A tryptophan sits on an exposed loop of thioredoxin, just ahead of the Cys-Gly-Pro-Cys motif that the protein uses to reduce disulfides. Together with neighboring loops, a helix and part of a strand, it formed the site for the nanobody examined here. All changes in binding were estimated from computed structures, and none was tested in the laboratory.

The thioredoxin target: MLVHPVKDETFREEVLNHNLPVLVDFWAPWCGPCRMVSSIVDQVAEEYAASIKVVKVNTDENPSTASEYGIRSIPTLMIFKDGQRVDTVIGAVPRTTLSNTLSKYIK

The starting nanobody: QLQLVESGGGLVQAGGSMRLSCAASGSIINDIMGWHRQAPGKQRELVAAILLDDTAYDDSVKGRFTISRDNTKNTVYLQMNSLKVEDTAVYYCARYDATAAGPPYWGQGTQVTVSS

The predicted pose of the binder on its target:
């Protein structure tokens, strides 16, 4: 599995201290559209495996991270680069939209 | 007012095939549409979802079921092949908001019964 869960305790090391751009999928089990996004994110993780790191954060289990980054709705995707949030995509979007967004940060 | 009307259910022998349809009263081209099912005594569970050309499936149906849509008819389909007795359930069409702002809009459901 290329996409693994990250917790409040590990977010800094897994996301902020990582050398590649990191795509973060904020989700929760009760969230219907999150299932579609999870499938899209899995495909993107495979497609860009050499260029990005992809993780997921369950917002029910990790409220500190969700609060810190102002997660007010899910699904929400965030892109981090060099320890900073550089982009946010709110709501479920097609894979092509996500891929186009990611391409801005890979080079 | 969005309306979702399921059809195509019925009785089928194990190993058989069936196609469910969900006609929407308005455009669905940019919507997340899905099929759920609820077997007797169980919770309603997601079977398949579609957004544009992207699809997602529950592991129990991968390789056997296919979700598709016809945007000119505002209709979503669930093609069910290699049916098992365990697939017996009421199947519901659903439309989701792009975020989880509220519950999905449900159709009334169609019964699928798979006999051995």
């Amino acid at each position: 599995m290329l996409v693994h869960p990250v917790k409040d305790e590990t977010f800094r090391e897994e996301v902020l201290n990582h050398n590649l751009p990191v795509l973060v999928d904020f989700w929760a089990p009760w969230c219907g559209p999150c299932r579609m996004v999870s499938s899209i994110v899995d495909q993107v993780a495979e497609e860009y495996a050499a260029s990005i790191k992809v993780v997921k954060v369950n917002t029910d289990e990790n409220p500190s991270t969700a609060s810190e980054y102002g997660i007010r709705s899910i699904p929400t995707l965030m892109i981090f680069k060099d320890g900073q949030r550089v982009d946010t995509v709110i709501g479920a979007v097609p894979r092509t939209t996500l891929s186009n967004t990611l391409s801005k940060y890979i080079k | 007012q969005l309306q979702l009307v399921e059809s195509g259910g019925g009785l089928v022998q194990a190993g058989g095939s069936m196609r469910l349809s969900c006609a929407a009263s308005g455009s669905i081209i940019n919507d997340i549409m899905g099929w759920h099912r609820q077997a007797p005594g169980k919770q309603r569970e997601l079977v398949a979802a579609i957004l544009l050309d992207d699809t997602a499936y529950d592991d129990s149906v991968k390789g056997r079921f296919t979700i598709s849509r016809d945007n000119t008819k505002n209709t979503v389909y669930l093609q069910m092949n290699s049916l098992k007795v365990e697939d017996t359930a009421v199947y519901y069409c659903a439309r989701y908001d792009a975020t989880a702002a509220g519950p999905p809009y449900w159709g009334q459901g169609t019964q699928v019964t798979v006999s051995s």

Residues are numbered sequentially along each chain, without an antibody numbering scheme. In the starting model, the nanobody's CDR3 loop lay against the target's Trp30 to Pro33, Ser73, Ile74 and Ala92. CDR2 covered the target helix from Arg35 to Ile40 and the stretch from Ala92 to Arg95, while CDR1 touched the target through Ile32 and the framework through Leu46. Each mutant was made from the working design, meaning the best nanobody up to that point, and compared with it.

The first mutant, L52I/D54S/Y96M, left predicted binding essentially unchanged. In CDR2, Ile52 rested on the target's Pro94 as leucine had, and Ser54 preserved both the contact with target Ile40 and the hydrogen bond to the Arg95 backbone. In CDR3, Tyr96 had lain against target Gly32 and Pro33, whereas methionine found no stable partner. The binder's Ile32 also lost touch with target Ala92. These contacts appeared dispensable in this combination, but with no gain the starting sequence remained the working design.

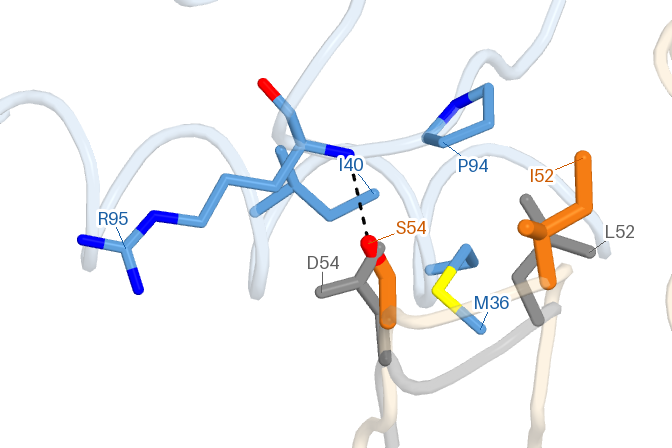
D54S and L52I are shown with old side chains in gray, new ones in orange, and target Met36, Ile40, Pro94 and Arg95 in blue. Here and below, any dashes link polar atoms that lie close in one sampled model; the text counts only contacts that most of the models share.

A100W lowered predicted affinity. Ala100 in CDR3 had nestled against the target's Trp30, Cys31 and Pro33 while forming a main-chain hydrogen bond with target Ile74. With tryptophan there, the nanobody could not be placed reliably. A bulky indole may have been hard to accommodate where the two backbones came so close.

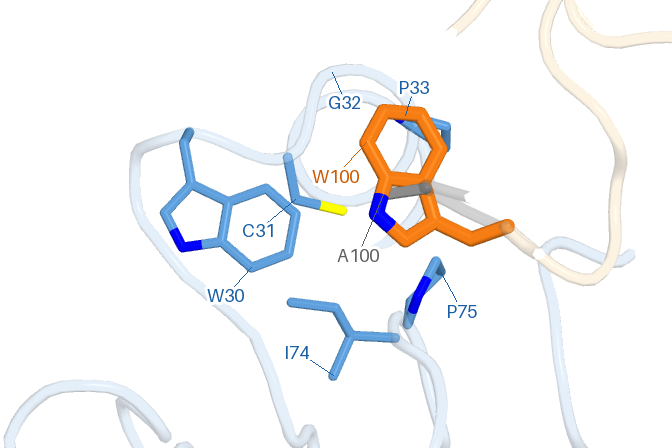
A100W is shown beside target Trp30 to Pro33, Ile74 and Pro75.

Predicted binding was also reduced for I50Y/Y96A/T99P. Beforehand, Ile50 in CDR2 had only grazed target Met36, while Tyr96 and Thr99 in CDR3 had met the target at Gly32 and Pro33 and at Ser73, respectively. The mutant's position on the target was uncertain. Added bulk, a lost ring or proline's restriction of the backbone could each have been responsible.

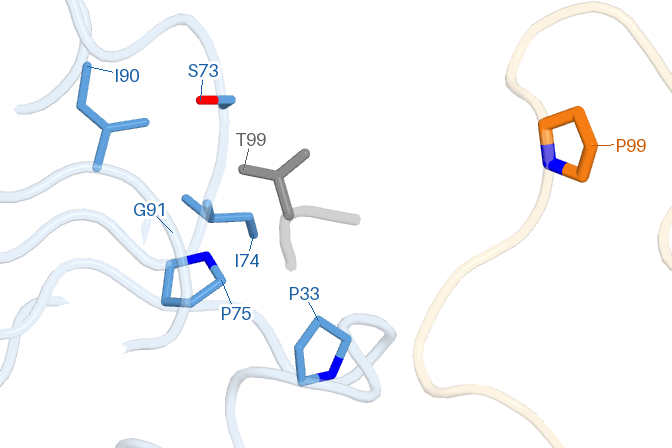
T99P is shown near target Ser73, Ile74, Pro75 and Gly91, with the mutant superimposed on the working design's pose.

Y96H, made alone, gave lower predicted affinity. The tyrosine's contact with target Gly32 and Pro33 gave way to a complex too uncertain to interpret. Histidine is aromatic too, but it is smaller and more polar, which may have suited this glycine and proline surface less well.

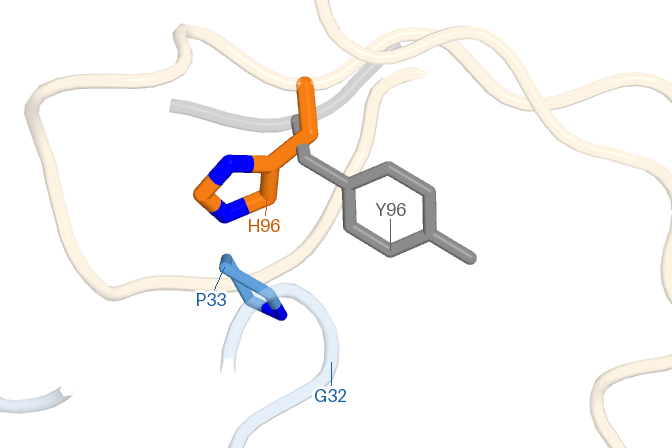
Y96H is shown with target Gly32 and Pro33.

With D97G/T99N, predicted binding stayed about the same, and the pair was not kept. Binder position 97 brushed target Pro33 as either aspartate or glycine, and Asn99 took over threonine's contact with target Ser73. Elsewhere, the binder's Ile32 gained contact with target Met36 and its Ala100 lost contact with Pro33. Neither mutated CDR3 position seemed to depend on its original side chain.

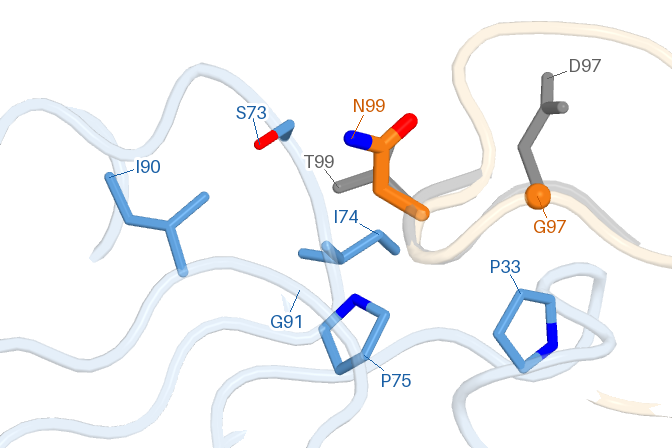
T99N and D97G are shown among target Pro33, Ser73 to Pro75, Ile90 and Gly91.

Y96R reduced predicted binding. No dependable arrangement emerged to show whether arginine could replace the tyrosine against target Gly32 and Pro33. Those residues offered no complementary charge, so a long, positive side chain was plausibly a poor substitute for the ring.

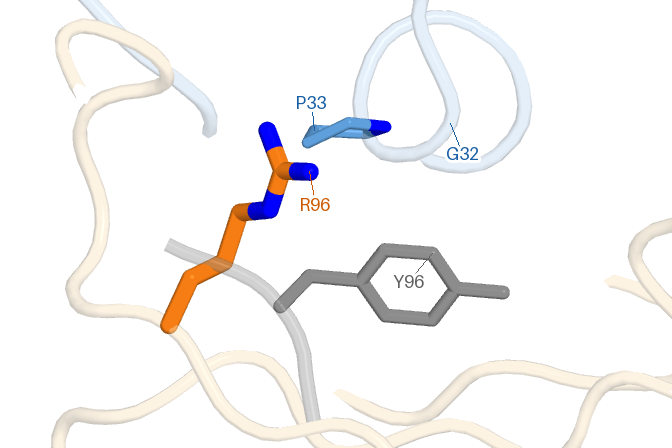
Y96R is shown next to target Gly32 and Pro33.

For Y96G, predicted affinity was much lower. The side chain that had met target Gly32 and Pro33 was gone entirely, and the binding geometry was again unresolved. Since methionine had been tolerated in combination without steady target contact, lost contact alone seemed an incomplete explanation. A sizable, mostly nonpolar residue at the base of CDR3 may also have supported the loop's shape.

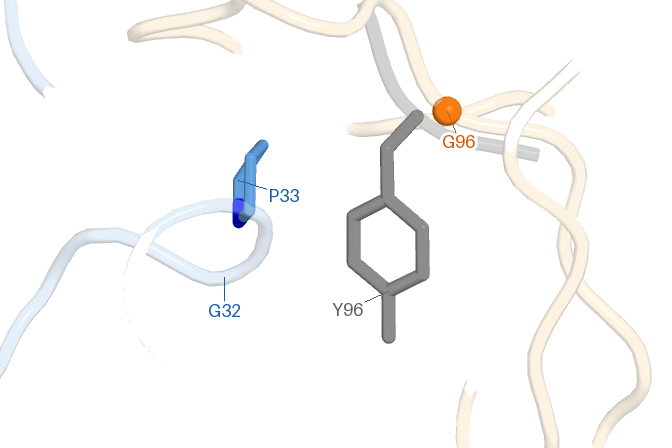
Y96G is shown opposite target Gly32 and Pro33.

A56L improved predicted binding and entered the working design. Ala56 in CDR2 had reached only Met36 on the target helix, whereas leucine lay against both Met36 and Arg35. The binder's Ile32 also gained contact with Met36, although the hydrogen bond from the binder's Thr55 backbone to target Ser39 disappeared. Methionine and the hydrocarbon stem of arginine both make good partners for leucine, and the added nonpolar packing probably outweighed the lost bond.

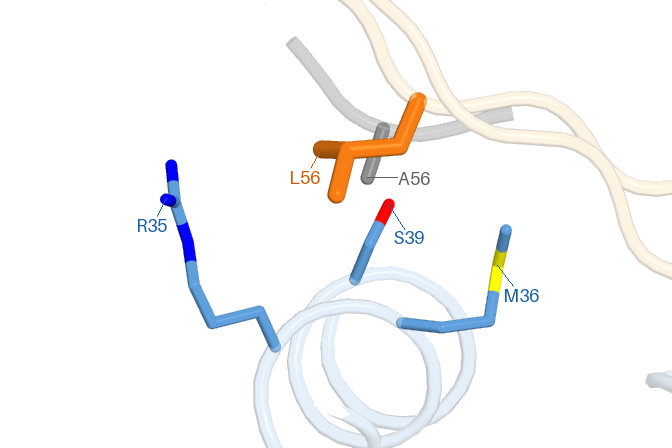
A56L is shown against target Arg35, Met36 and Ser39.

With A98L, predicted affinity was higher again, and the mutation was carried forward. Ala98 in CDR3 had formed a main-chain hydrogen bond with target Ala92. Leucine retained it and also packed against that residue. The likely benefit was extra buried nonpolar surface at a spot where the backbones were already paired.

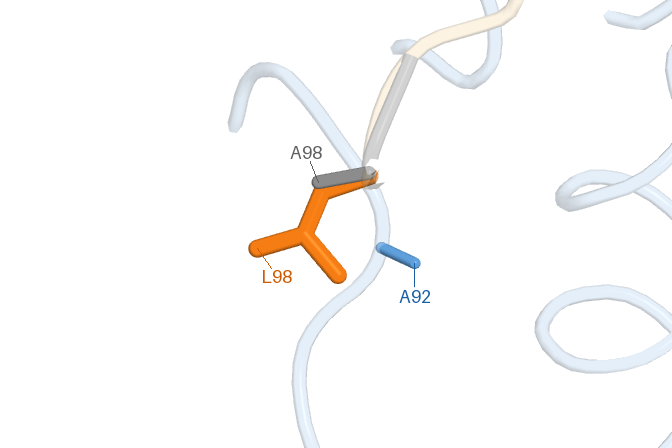
A98L is shown beside target Ala92.

Y96F/T99V made no appreciable difference to predicted binding and was set aside. In the working design, Tyr96 now only skimmed target Gly32 and Pro33, and phenylalanine settled against Gly32. The binder's Val99, similar in shape to threonine, maintained the contact with target Ser73. Each mutation removed a hydroxyl group, which suggested that neither hydroxyl was essential.

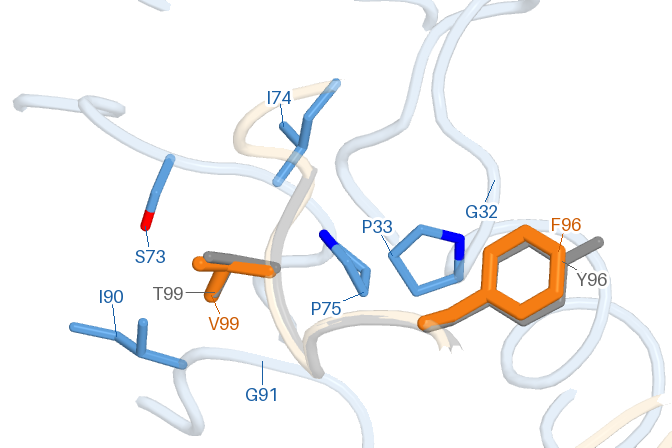
T99V and Y96F are shown with target Gly32, Pro33, Ser73 to Pro75, Ile90 and Gly91.

The triple mutant D31Y/L52D/L56A had higher predicted affinity and became the working design. Position 31 in CDR1 made no lasting target contact as either aspartate or tyrosine, and the binder's Asp52 sat on target Pro94 as leucine had. Restoring alanine at position 56 exchanged the packing on target Arg35 and Met36 for glancing contact with Met36 and Ser39. The contacts did not explain the gain, and no single mutation could be credited with it.

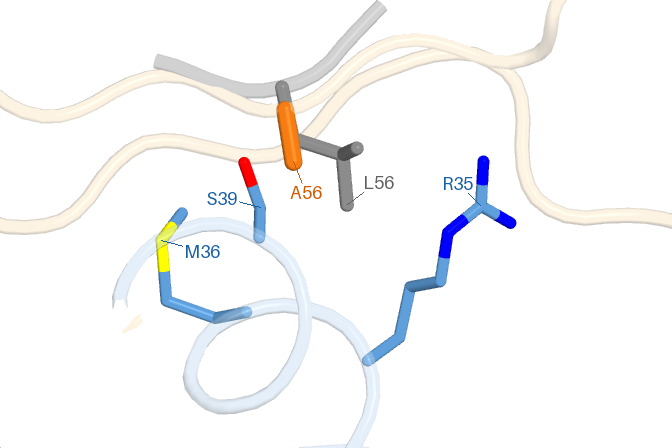
L56A is shown near target Arg35, Met36 and Ser39.

Y96W/A100G sharply reduced predicted binding. In the working design, Tyr96 rested on target Gly32, and Ala100 fitted against target Trp30, Cys31 and Pro33 while pairing with the Ile74 backbone. The mutant gave no trustworthy complex from which to read new contacts. Tryptophan may have crowded the base of CDR3, and glycine may have loosened the loop's fit, but their effects could not be separated here.

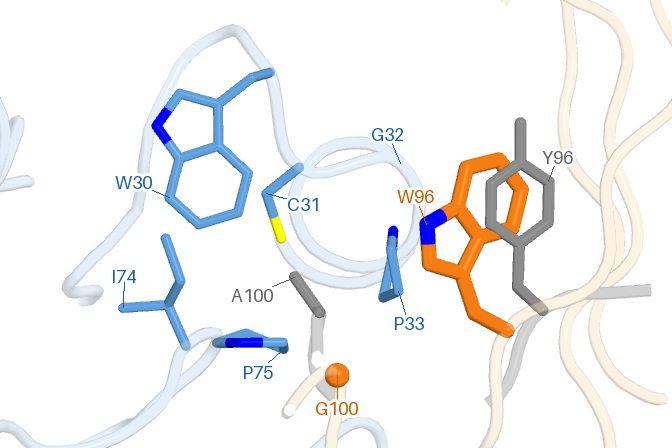
A100G and Y96W are shown with target Trp30 to Pro33, Ile74 and Pro75.

N30D/A56L improved predicted binding, and both mutations were retained. Position 30 in CDR1 had no stable target partner before or after. The binder's Leu56 replaced alanine's faint contacts with renewed packing against target Arg35 and Met36. Because A56L had helped on its own earlier, it was the likelier contributor, though N30D was never isolated. D31Y/L52D/L56A may therefore have advanced despite losing this leucine.

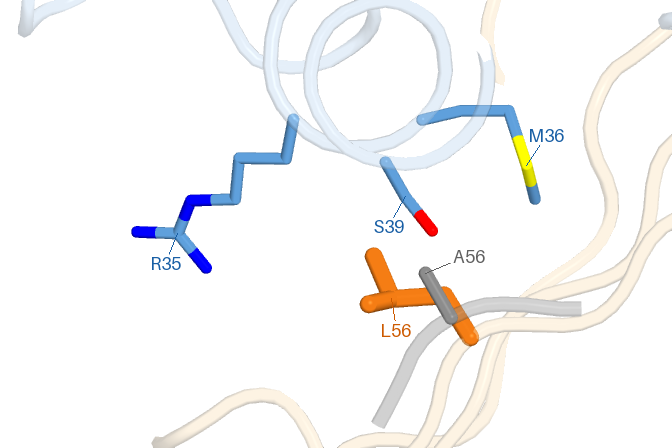
A56L is shown alongside target Arg35, Met36 and Ser39.

For L51H/L98I, predicted affinity was lower. Leu51 in CDR2 had covered a nonpolar patch formed by target Met36, Ala92, Val93 and Pro94. Histidine stayed against Val93 and Pro94 and formed a hydrogen bond to the Ala92 backbone, but gave up the packing on Met36 and Ala92. The binder's Ile98 kept both of leucine's interactions with target Ala92 and also reached Gly91. Placing a polar ring on the nonpolar patch was a plausible cost, although the different branching of isoleucine could also have mattered.

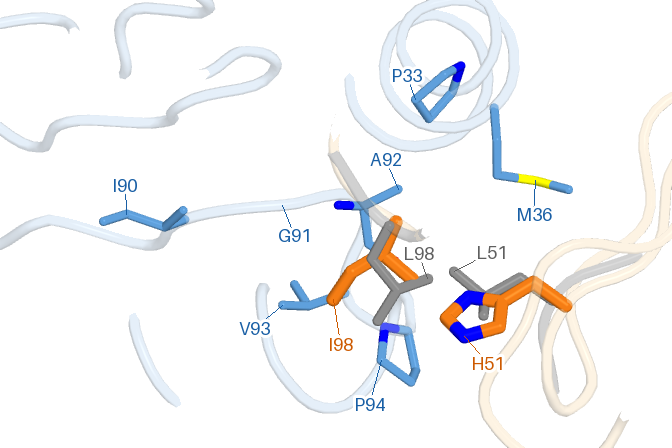
L51H and L98I are shown among target Pro33, Met36 and Ile90 to Pro94.

A100W, now made in the updated working design, again reduced predicted binding. This time the contacts could be read. The binder's Trp100 held the main-chain hydrogen bond to target Ile74 and touched Trp30 and Cys31, but lacked alanine's contact with Pro33. The indole apparently could not settle against the target as neatly as a methyl group did, even with the backbone pairing intact.

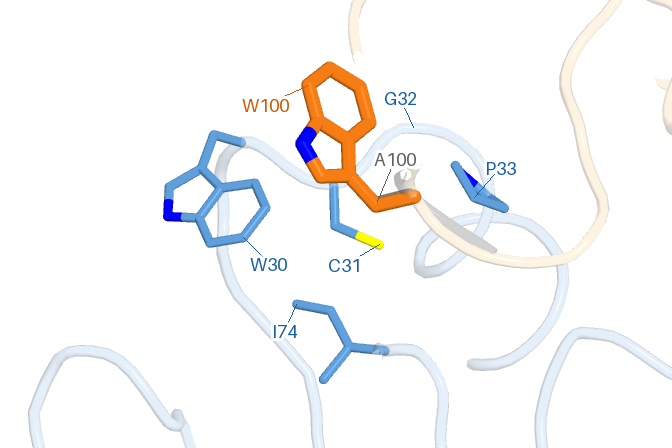
A100W is shown next to target Trp30 to Pro33 and Ile74.

D54F/L98K gave much lower predicted affinity. Asp54 in CDR2 had lain against target Ile40 and Arg95 and formed a hydrogen bond to the Arg95 backbone. Phenylalanine lost Arg95 and instead lay along the target helix at Met36, Ser39, Ile40 and Gln43. The binder's Lys98 preserved the main-chain bond with target Ala92 but not leucine's packing. Elsewhere, the binder's Ile32 gained contact with Ala92, and its Ala100 lost contact with Pro33. The wider reach along the helix did not make up for the losses, and either the missing hydrogen bond at 54 or the charged replacement at 98 could have been to blame.

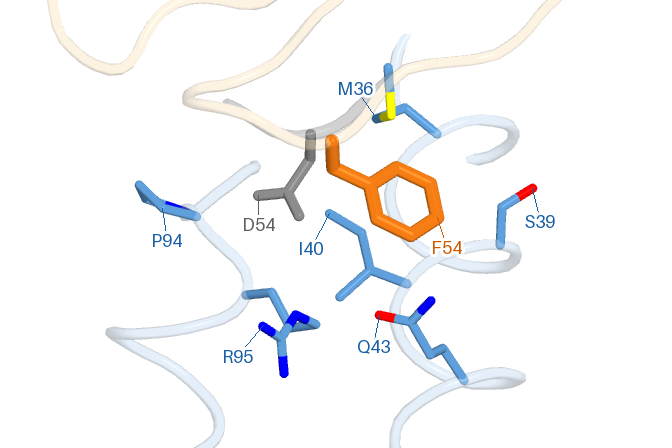
D54F is shown with target Met36, Ser39, Ile40, Gln43, Pro94 and Arg95.

With A49G/L51F/D97S, predicted binding was reduced. The binder's Phe51 met the same target residues as leucine had, namely Met36, Ala92, Val93 and Pro94. Its Gly49 and Ser97 only grazed target Met36 and Pro33, respectively, like the residues they replaced. The one evident loss was the contact between the binder's Ala100 and target Pro33, but D97G/T99N had lost that without penalty. The contacts therefore left this result largely unexplained.

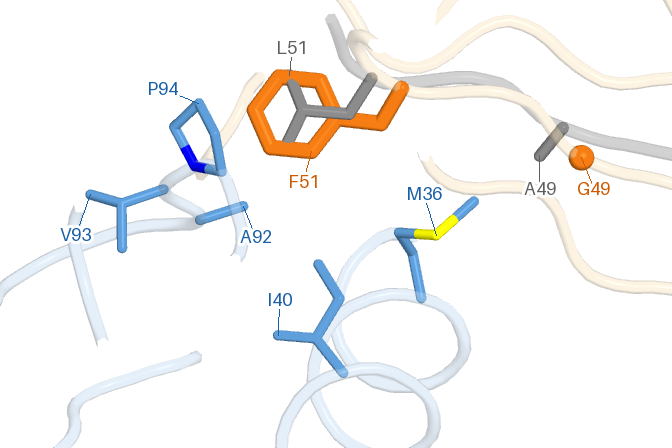
L51F and A49G are shown near target Met36, Ile40 and Ala92 to Pro94.

A100G on its own lowered predicted affinity greatly. Glycine still made the main-chain hydrogen bond with target Ile74, but all of alanine's packing against Trp30, Cys31 and Pro33 was gone. A single methyl group thus seemed to matter a great deal, probably by filling the space beside the target's tryptophan and perhaps also by limiting the flexibility of CDR3. This suggested that the glycine could have been enough to account for the drop seen with Y96W/A100G.

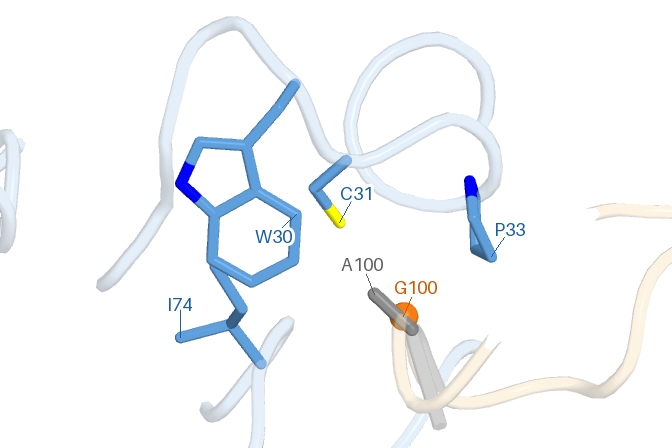
A100G is shown opposite target Trp30, Cys31, Pro33 and Ile74.

A100F strongly reduced predicted binding. Phenylalanine only brushed target Pro33 and Ile74, losing both alanine's packing and its hydrogen bond. The binder's neighboring Ala101 took up the contacts with target Trp30 and Cys31, while its Thr99 lost contact with target Ser73. The loop appeared to have shifted to make room for the ring, presenting another alanine to the target's tryptophan at the expense of the backbone pairing.

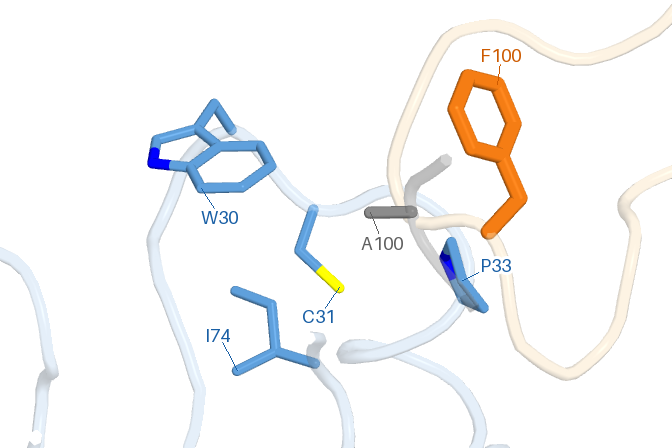
A100F is shown beside target Trp30, Cys31, Pro33 and Ile74.

The best nanobody of the series was the working design reached with N30D/A56L. It differed from the start by N30D/D31Y/L52D/A56L/A98L, its predicted affinity was much higher than that of the starting sequence, and its interface was modeled with confidence.

The final nanobody: QLQLVESGGGLVQAGGSMRLSCAASGSIIDYIMGWHRQAPGKQRELVAAILDDDTLYDDSVKGRFTISRDNTKNTVYLQMNSLKVEDTAVYYCARYDLTAAGPPYWGQGTQVTVSS

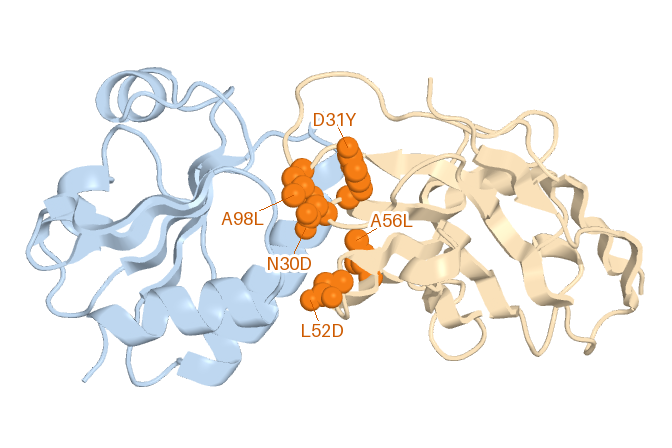
The whole final complex is shown with thioredoxin in pale blue, the nanobody in pale orange, and the side chains that differ from the start as orange spheres.

Taken together, the predictions favored a binder whose CDR3 paired its backbone with target Ala92 and Ile74, through positions 98 and 100, and carried side chains of suitable size at both. Position 100 was best served by alanine, tucked against target Trp30, Cys31 and Pro33, whereas position 98 gained from a leucine that could pack on Ala92. Position 96, facing target Gly32, suited tyrosine and accepted phenylalanine or methionine in combination with other mutations. In CDR2, the favored residues were leucine at 56 against target Arg35 and Met36, leucine at 51 over the patch from Met36 to Pro94, and a small hydrogen-bonding residue at 54 for the Arg95 backbone, although the evidence for 51 and 54 came only from combined mutants. Binder positions 52, 97 and 99 appeared more permissive, and the roles of 30 and 31 remained unclear.

The predictions argued most clearly against glycine or a large aromatic residue at binder position 100, and against glycine, histidine or arginine at 96. With less certainty, they also disfavored rings at 51 and 54 and lysine at 98. Overall, they favored adding moderate nonpolar bulk beside target Met36 and Ala92 while keeping a small, close-fitting alanine next to target Trp30.